# Substitutions in a minibinder against an AraC family ligand-binding domain

A methionine on a strand lay at the heart of the binding site, among hydrophobic side chains bordered by charged loops. The target was an AraC family ligand binding domain-containing protein from Savagea, and the binder was a helical minibinder of 94 residues. All structures and changes in binding described here were computed, not measured.

Target sequence: MQKYHIPKQSKKVQAIIQSPPLHVMTVQLKEGEQLAKHQVGRHVLIIVREGRVIFEGESGTFPLTQDDVFHMHPDTPHSVTAVEDTQFFLIQYDE

Starting binder: MTEEELDREFRRSDPYQDLDFAIEALFIFLQSGGEDDPDLFDISEEQLARILRRFRRLYRRARRSRGRRARRVRRSYRRFRRLLRRFLRILRRQ

Binder helix 2 lay across that methionine, target M25. The binder loop after it ran alongside target residues 11 to 15, and helix 4 reached target D75. Each variant was made from the best design so far, called the reference, and compared with it.

## Q17->L/Q47->E

Binder Q17, in helix 2, rested against target P21, R42 and D94, hydrogen bonding to D94. Binder Q47, in helix 3, hydrogen bonded to target Q18. Predicted binding was essentially unchanged, so the reference stayed. Both bonds disappeared, but the leucine met target P21, L22, H23, R42 and Q92, and binder Y16 and D20 made new polar contacts with target R42, which may have compensated.

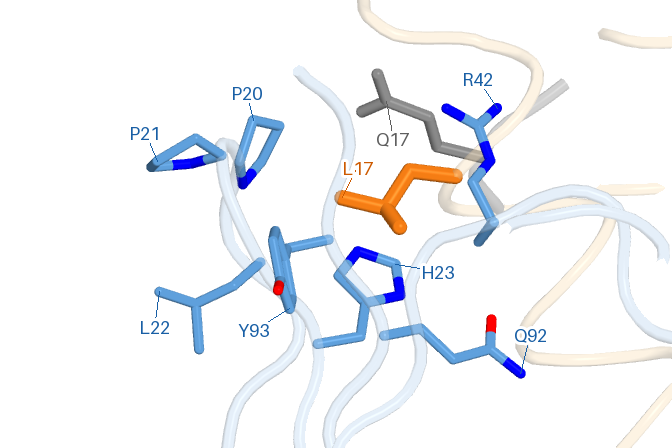
Q17->L near target P21, H23 and R42, with the old side chain gray, the new one orange and target residues blue. Throughout, dashed lines are the polar contacts of just the one model drawn; only those that persist from model to model count as bonds in the text.

## I28->F

Binder I28, in helix 2, nestled among target V13, V27 and L35. Phenylalanine was predicted to impair binding. The ring reached target F88 and L90 but left V13, suggesting that shape mattered more than added hydrophobic bulk in this patch.

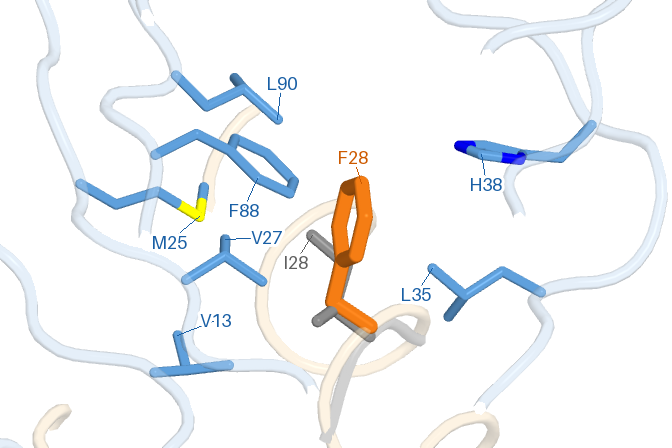
I28->F among target V13, V27, L35, F88 and L90.

## Q17->E/D39->P

Binder Q17 hydrogen bonded to target D94, while D39, in the binder loop, made a backbone hydrogen bond to target K11. The pair was predicted to impair binding severely. The glutamate put negative charge beside target D94, the proline made no lasting contact, and binder L40 lost its backbone bonds to target K12 and V13. Charge repulsion could have contributed, as could proline's rigidity and lack of an amide hydrogen.

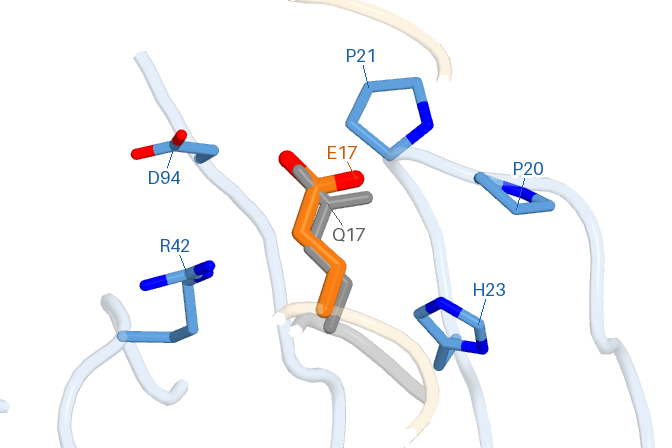
Q17->E beside target R42 and D94.

## D39->E

Here binder D39, with its backbone bond to target K11, was replaced alone. Computed binding stayed about level. The glutamate only grazed that lysine, but binder D42 gained a salt bridge to it, perhaps offsetting the loss.

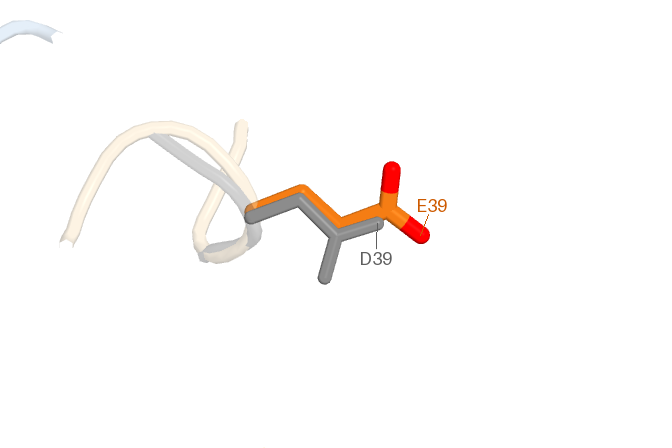
D39->E, with no target residue close enough to draw.

## D42->M

In the binder loop, D42 touched target K11 and Q14 and paired its backbone with target V13. The substitution was predicted to impair binding. Methionine kept the packing but lost the pairing, and binder I43 left target A15. A side chain can evidently matter through the backbone shape it supports.

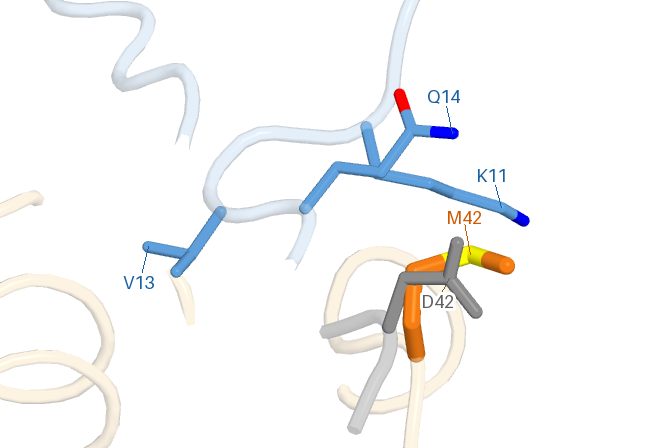
D42->M with target K11, V13 and Q14.

## Q17->R/R79->Q

Binder Q17 lay by target P21, R42 and D94, whereas binder R79, in helix 4, scarcely reached target H38. The model predicted little change in binding. The new arginine formed a salt bridge with target D94 but approached the positive target R42, so attraction and repulsion may have cancelled. The glutamine had no stable partner.

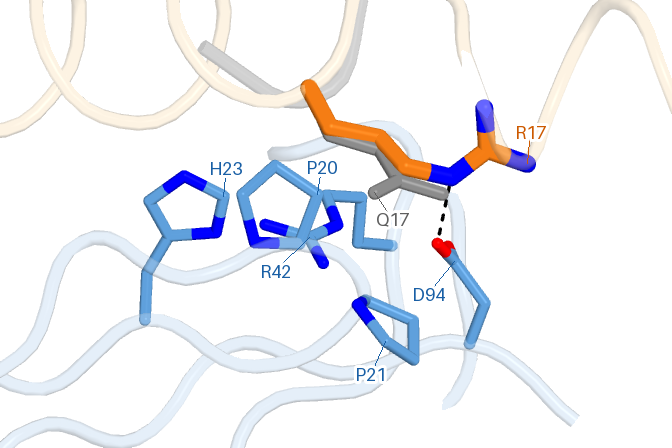
Q17->R near target P21, R42 and D94.

## F29->Y

Binder F29, in helix 2, brushed target K12 and V13. Tyrosine left predicted binding much as it was. Its contacts were equally faint, consistent with a peripheral position that had room for a hydroxyl.

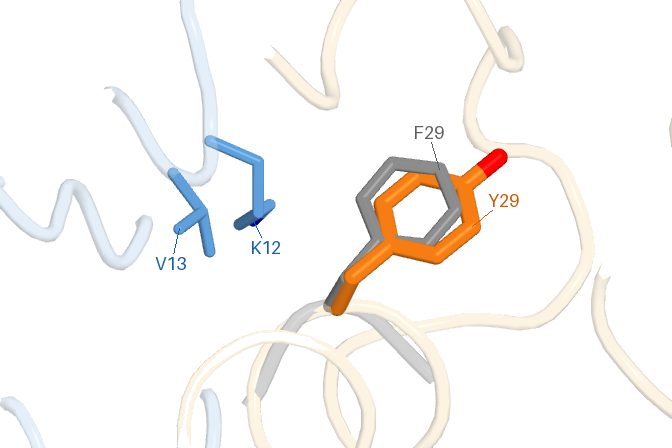
F29->Y beside target K12 and V13.

## L40->W/F41->M

In the binder loop, L40 leaned on target K12 and shared backbone bonds with K12 and V13, while binder F41 covered target V13. Together the substitutions were predicted to impair binding. Tryptophan kept the bonds without the packing, methionine made only marginal contact, and binder D39 and D42 lost their backbone bonds. One or both original side chains probably helped seat the loop.

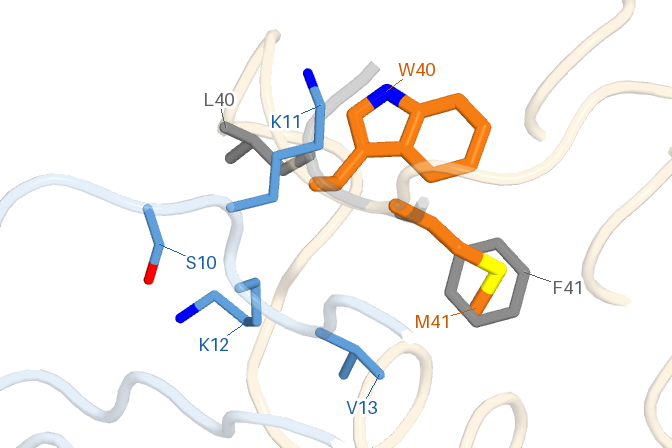
L40->W/F41->M along target S10, K11, K12 and V13.

## E24->W/F29->V

Binder E24, in helix 2, lay against target M25 and L90 and hydrogen bonded to target H38. Binder F29 skimmed target K12 and V13. This variant was predicted to impair binding greatly. The binder could not be placed reliably, so no new contacts could be read. A bulky indole at a central polar position was a plausible cause, though neither substitution was tested alone.

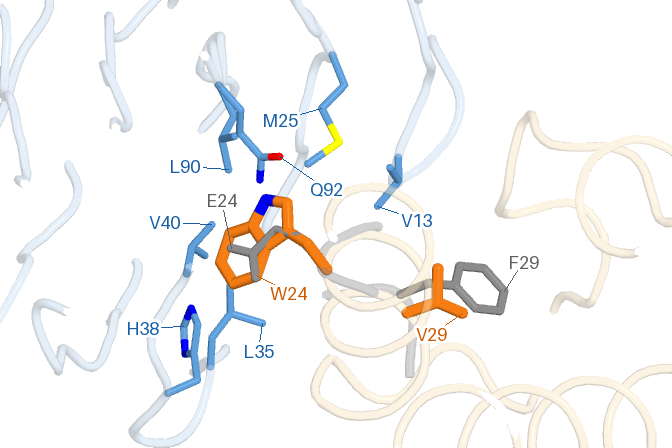
E24->W/F29->V with target V13, M25, H38 and L90.

## A25->W

Binder A25, in helix 2, set its methyl group against target M25. Tryptophan was predicted to impair binding sharply. It lay on target V13 instead, binder Q31 stopped packing against target L35, and binder S32 rearranged its hydrogen bonds. The helix apparently sat too close to the target to accommodate a large ring here.

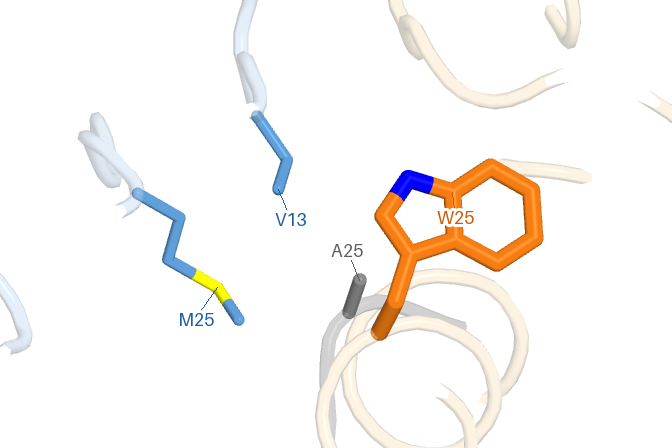
A25->W near target V13 and M25.

## F27->I/F29->A

Binder F27, in helix 2, rested on target A36 and H38, and binder F29 lightly touched target K12 and V13. Replacing both was predicted to impair binding strongly. Isoleucine retained only target H38, alanine hardly met target V13, and binder D39 and I43 lost their contacts. The loss of either ring might have loosened the fit.

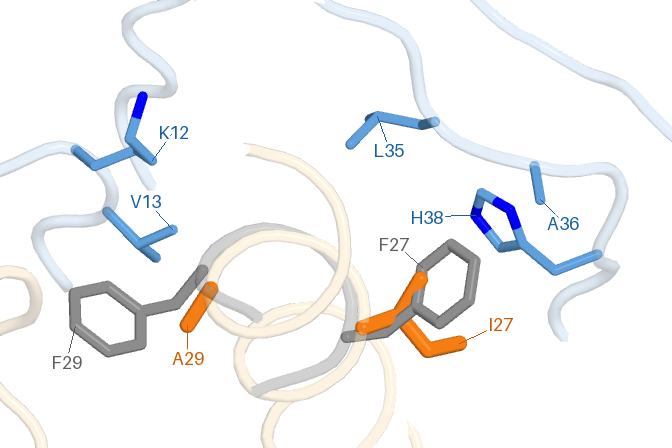
F27->I/F29->A with target K12, V13, A36 and H38.

## L40->V/R72->K

Binder L40 paired with the backbone of target K12 and V13, and binder R72, in helix 4, formed a salt bridge with target D75. The combination was predicted to impair binding. Valine lost the bond to target V13, while lysine traded the salt bridge for a hydrogen bond to the backbone of target G41. Either loss could have been responsible.

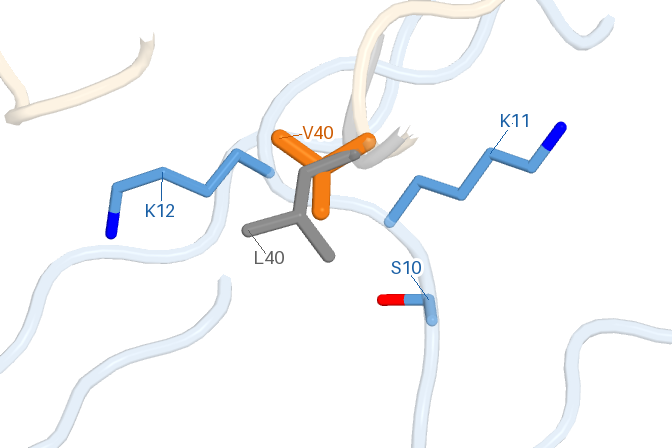
L40->V beside target S10, K11 and K12.

## F10->L/R69->E

Neither binder F10, in helix 1, nor binder R69, in helix 4, touched the target consistently. The pair was predicted to improve binding, and this variant became the reference. The new residues also lacked steady contacts, leaving the gain unexplained. An indirect effect on helix packing or overall charge was possible.

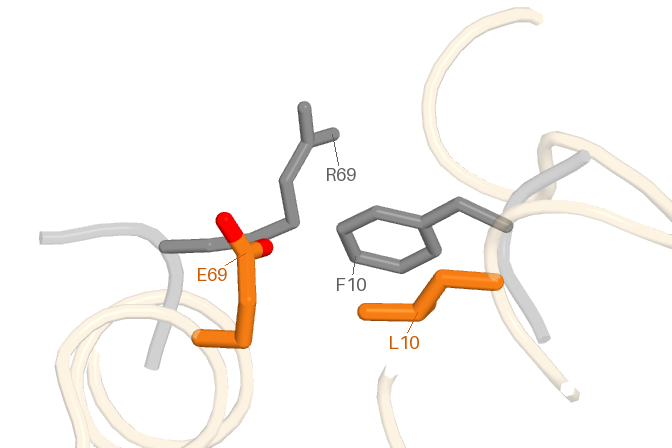
F10->L/R69->E, with no target residue near enough to show.

## D20->Q

Binder D20, in helix 2, lay against target R42. Glutamine was predicted to improve binding and was carried forward with F10->L/R69->E. It touched the same arginine. Elsewhere, binder D14 moved away from the like-charged target D94 and regained target P20, and binder Q47 recovered its bond to target Q18, although binder D42 lost a backbone bond to target A15. The benefit may have come from this wider adjustment.

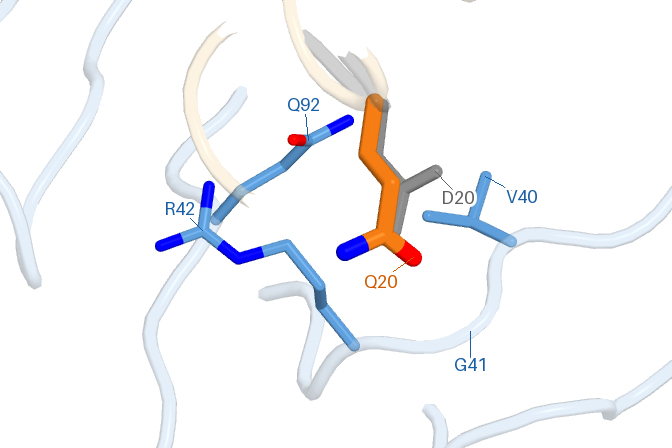
D20->Q near target V40, G41, R42 and Q92.

## F21->S

Binder F21, in helix 2, spread across target A15, Q18, H23, V24 and M25, with a backbone hydrogen bond to target Q92. Serine was predicted to impair binding. Only target H23 remained in contact with it, and binder E24 slipped off target M25. The small polar side chain probably left hydrophobic surface uncovered.

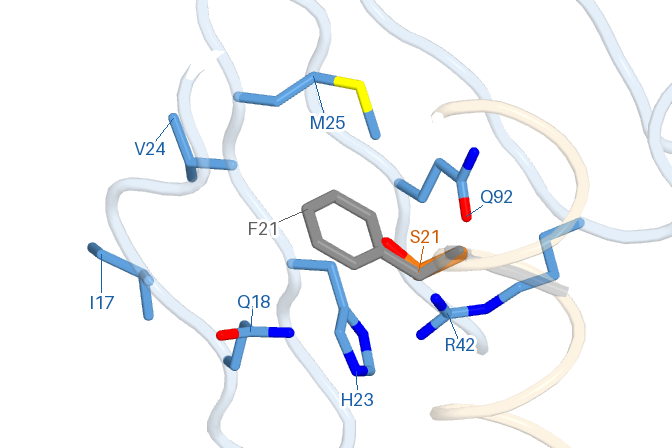
F21->S among target Q18, H23, V24 and M25.

## F29->P/R72->L

Binder F29 grazed target K12 and V13, while binder R72 paired its charge with target D75. These substitutions were predicted to impair binding. Proline sat more closely on target K12 and V13, but binder F21, E24 and A25 each lost some packing, and leucine could not form the salt bridge. Helix distortion and the missing charge were both credible causes.

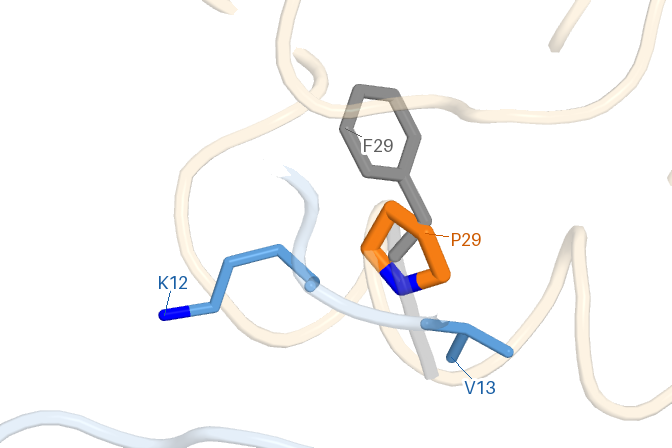
F29->P next to target K12 and V13.

## F29->Y on the updated reference

Binder F29 still made only glancing contact with target K12 and V13. Tyrosine again had no clear effect on predicted binding. It remained peripheral, and the loss of packing between binder Q31 and target L35 seemed to cost little.

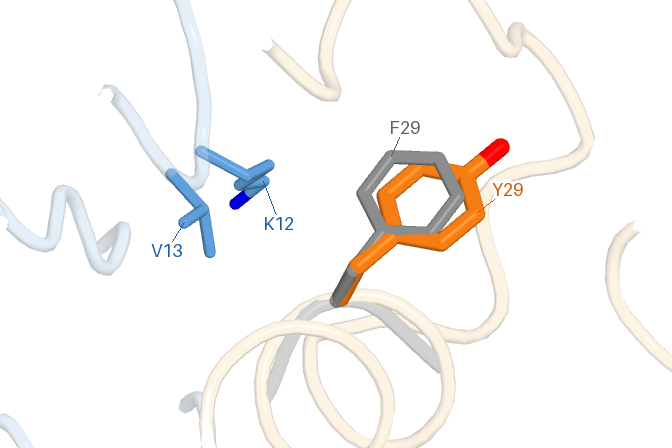
F29->Y with target K12 and V13.

## Q17->V/D42->E

Binder Q17 hydrogen bonded to target D94, and binder D42 lay along target K11, V13 and Q14. The variant was predicted to impair binding substantially. Valine met target P20, H23 and R42 but left P21 and D94, while glutamate kept the loop contacts and added a hydrogen bond to target Q14. The earlier leucine variant had lost the same bond to target D94 without penalty, so valine's poor suitability for helices was a likelier, though unproven, cause.

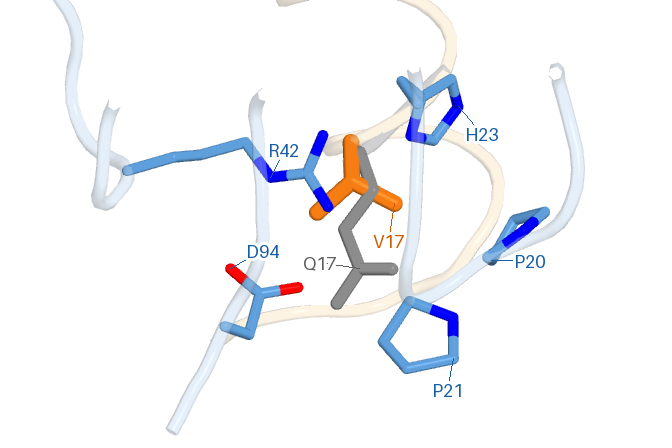
Q17->V near target P20, P21, H23, R42 and D94.

## Q20->E/F27->Y

Binder Q20 touched target R42, and binder F27 covered target A36 and H38. Predicted binding hardly moved, and the reference was retained. Glutamate made only faint contacts, while tyrosine stayed on target H38 and hydrogen bonded to the backbone of target A36. Binder Q17 and D42 also gained hydrogen bonds, so gains and losses may have balanced.

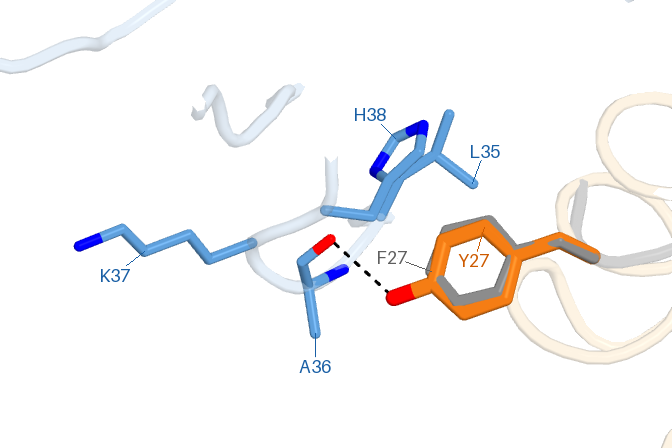
F27->Y beside target L35, A36, K37 and H38.

## The final design: F10->L/D20->Q/R69->E

The best design carried F10->L/D20->Q/R69->E. Together these substitutions were predicted to improve binding greatly over the start, and the interface was modelled with confidence.

Final binder: MTEEELDRELRRSDPYQDLQFAIEALFIFLQSGGEDDPDLFDISEEQLARILRRFRRLYRRARRSRGREARRVRRSYRRFRRLLRRFLRILRRQ

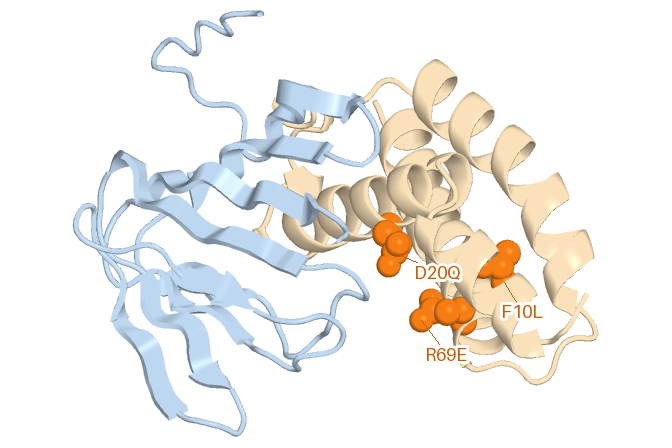
The final complex, with the target pale blue, the binder pale orange and the side chains changed by F10->L/D20->Q/R69->E as orange spheres.

## What this target wants from a binder

The predictions favored a closely fitted helix 2, with a large hydrophobic ring at binder position 21, a small side chain at 25 facing target M25, and isoleucine over phenylalanine at 28. Paired substitutions suggested, less firmly, keeping glutamate at 24 and an aromatic ring at 27, both beside target H38, and arginine at 72 opposite target D75.

They also favored a binder loop whose backbone paired with target K12 and V13, as it did with binder L40, F41 and D42. The predicted gains came from glutamine in place of aspartate at binder position 20 and from F10->L/R69->E outside the contact surface. Binder position 29 tolerated tyrosine, 39 tolerated glutamate, and 17 accepted leucine or arginine within paired substitutions.

The predictions argued against added bulk at binder positions 25 and 28, serine at 21 and methionine at 42. More tentatively, they disfavored glutamate or valine at 17 and proline at 29 or 39.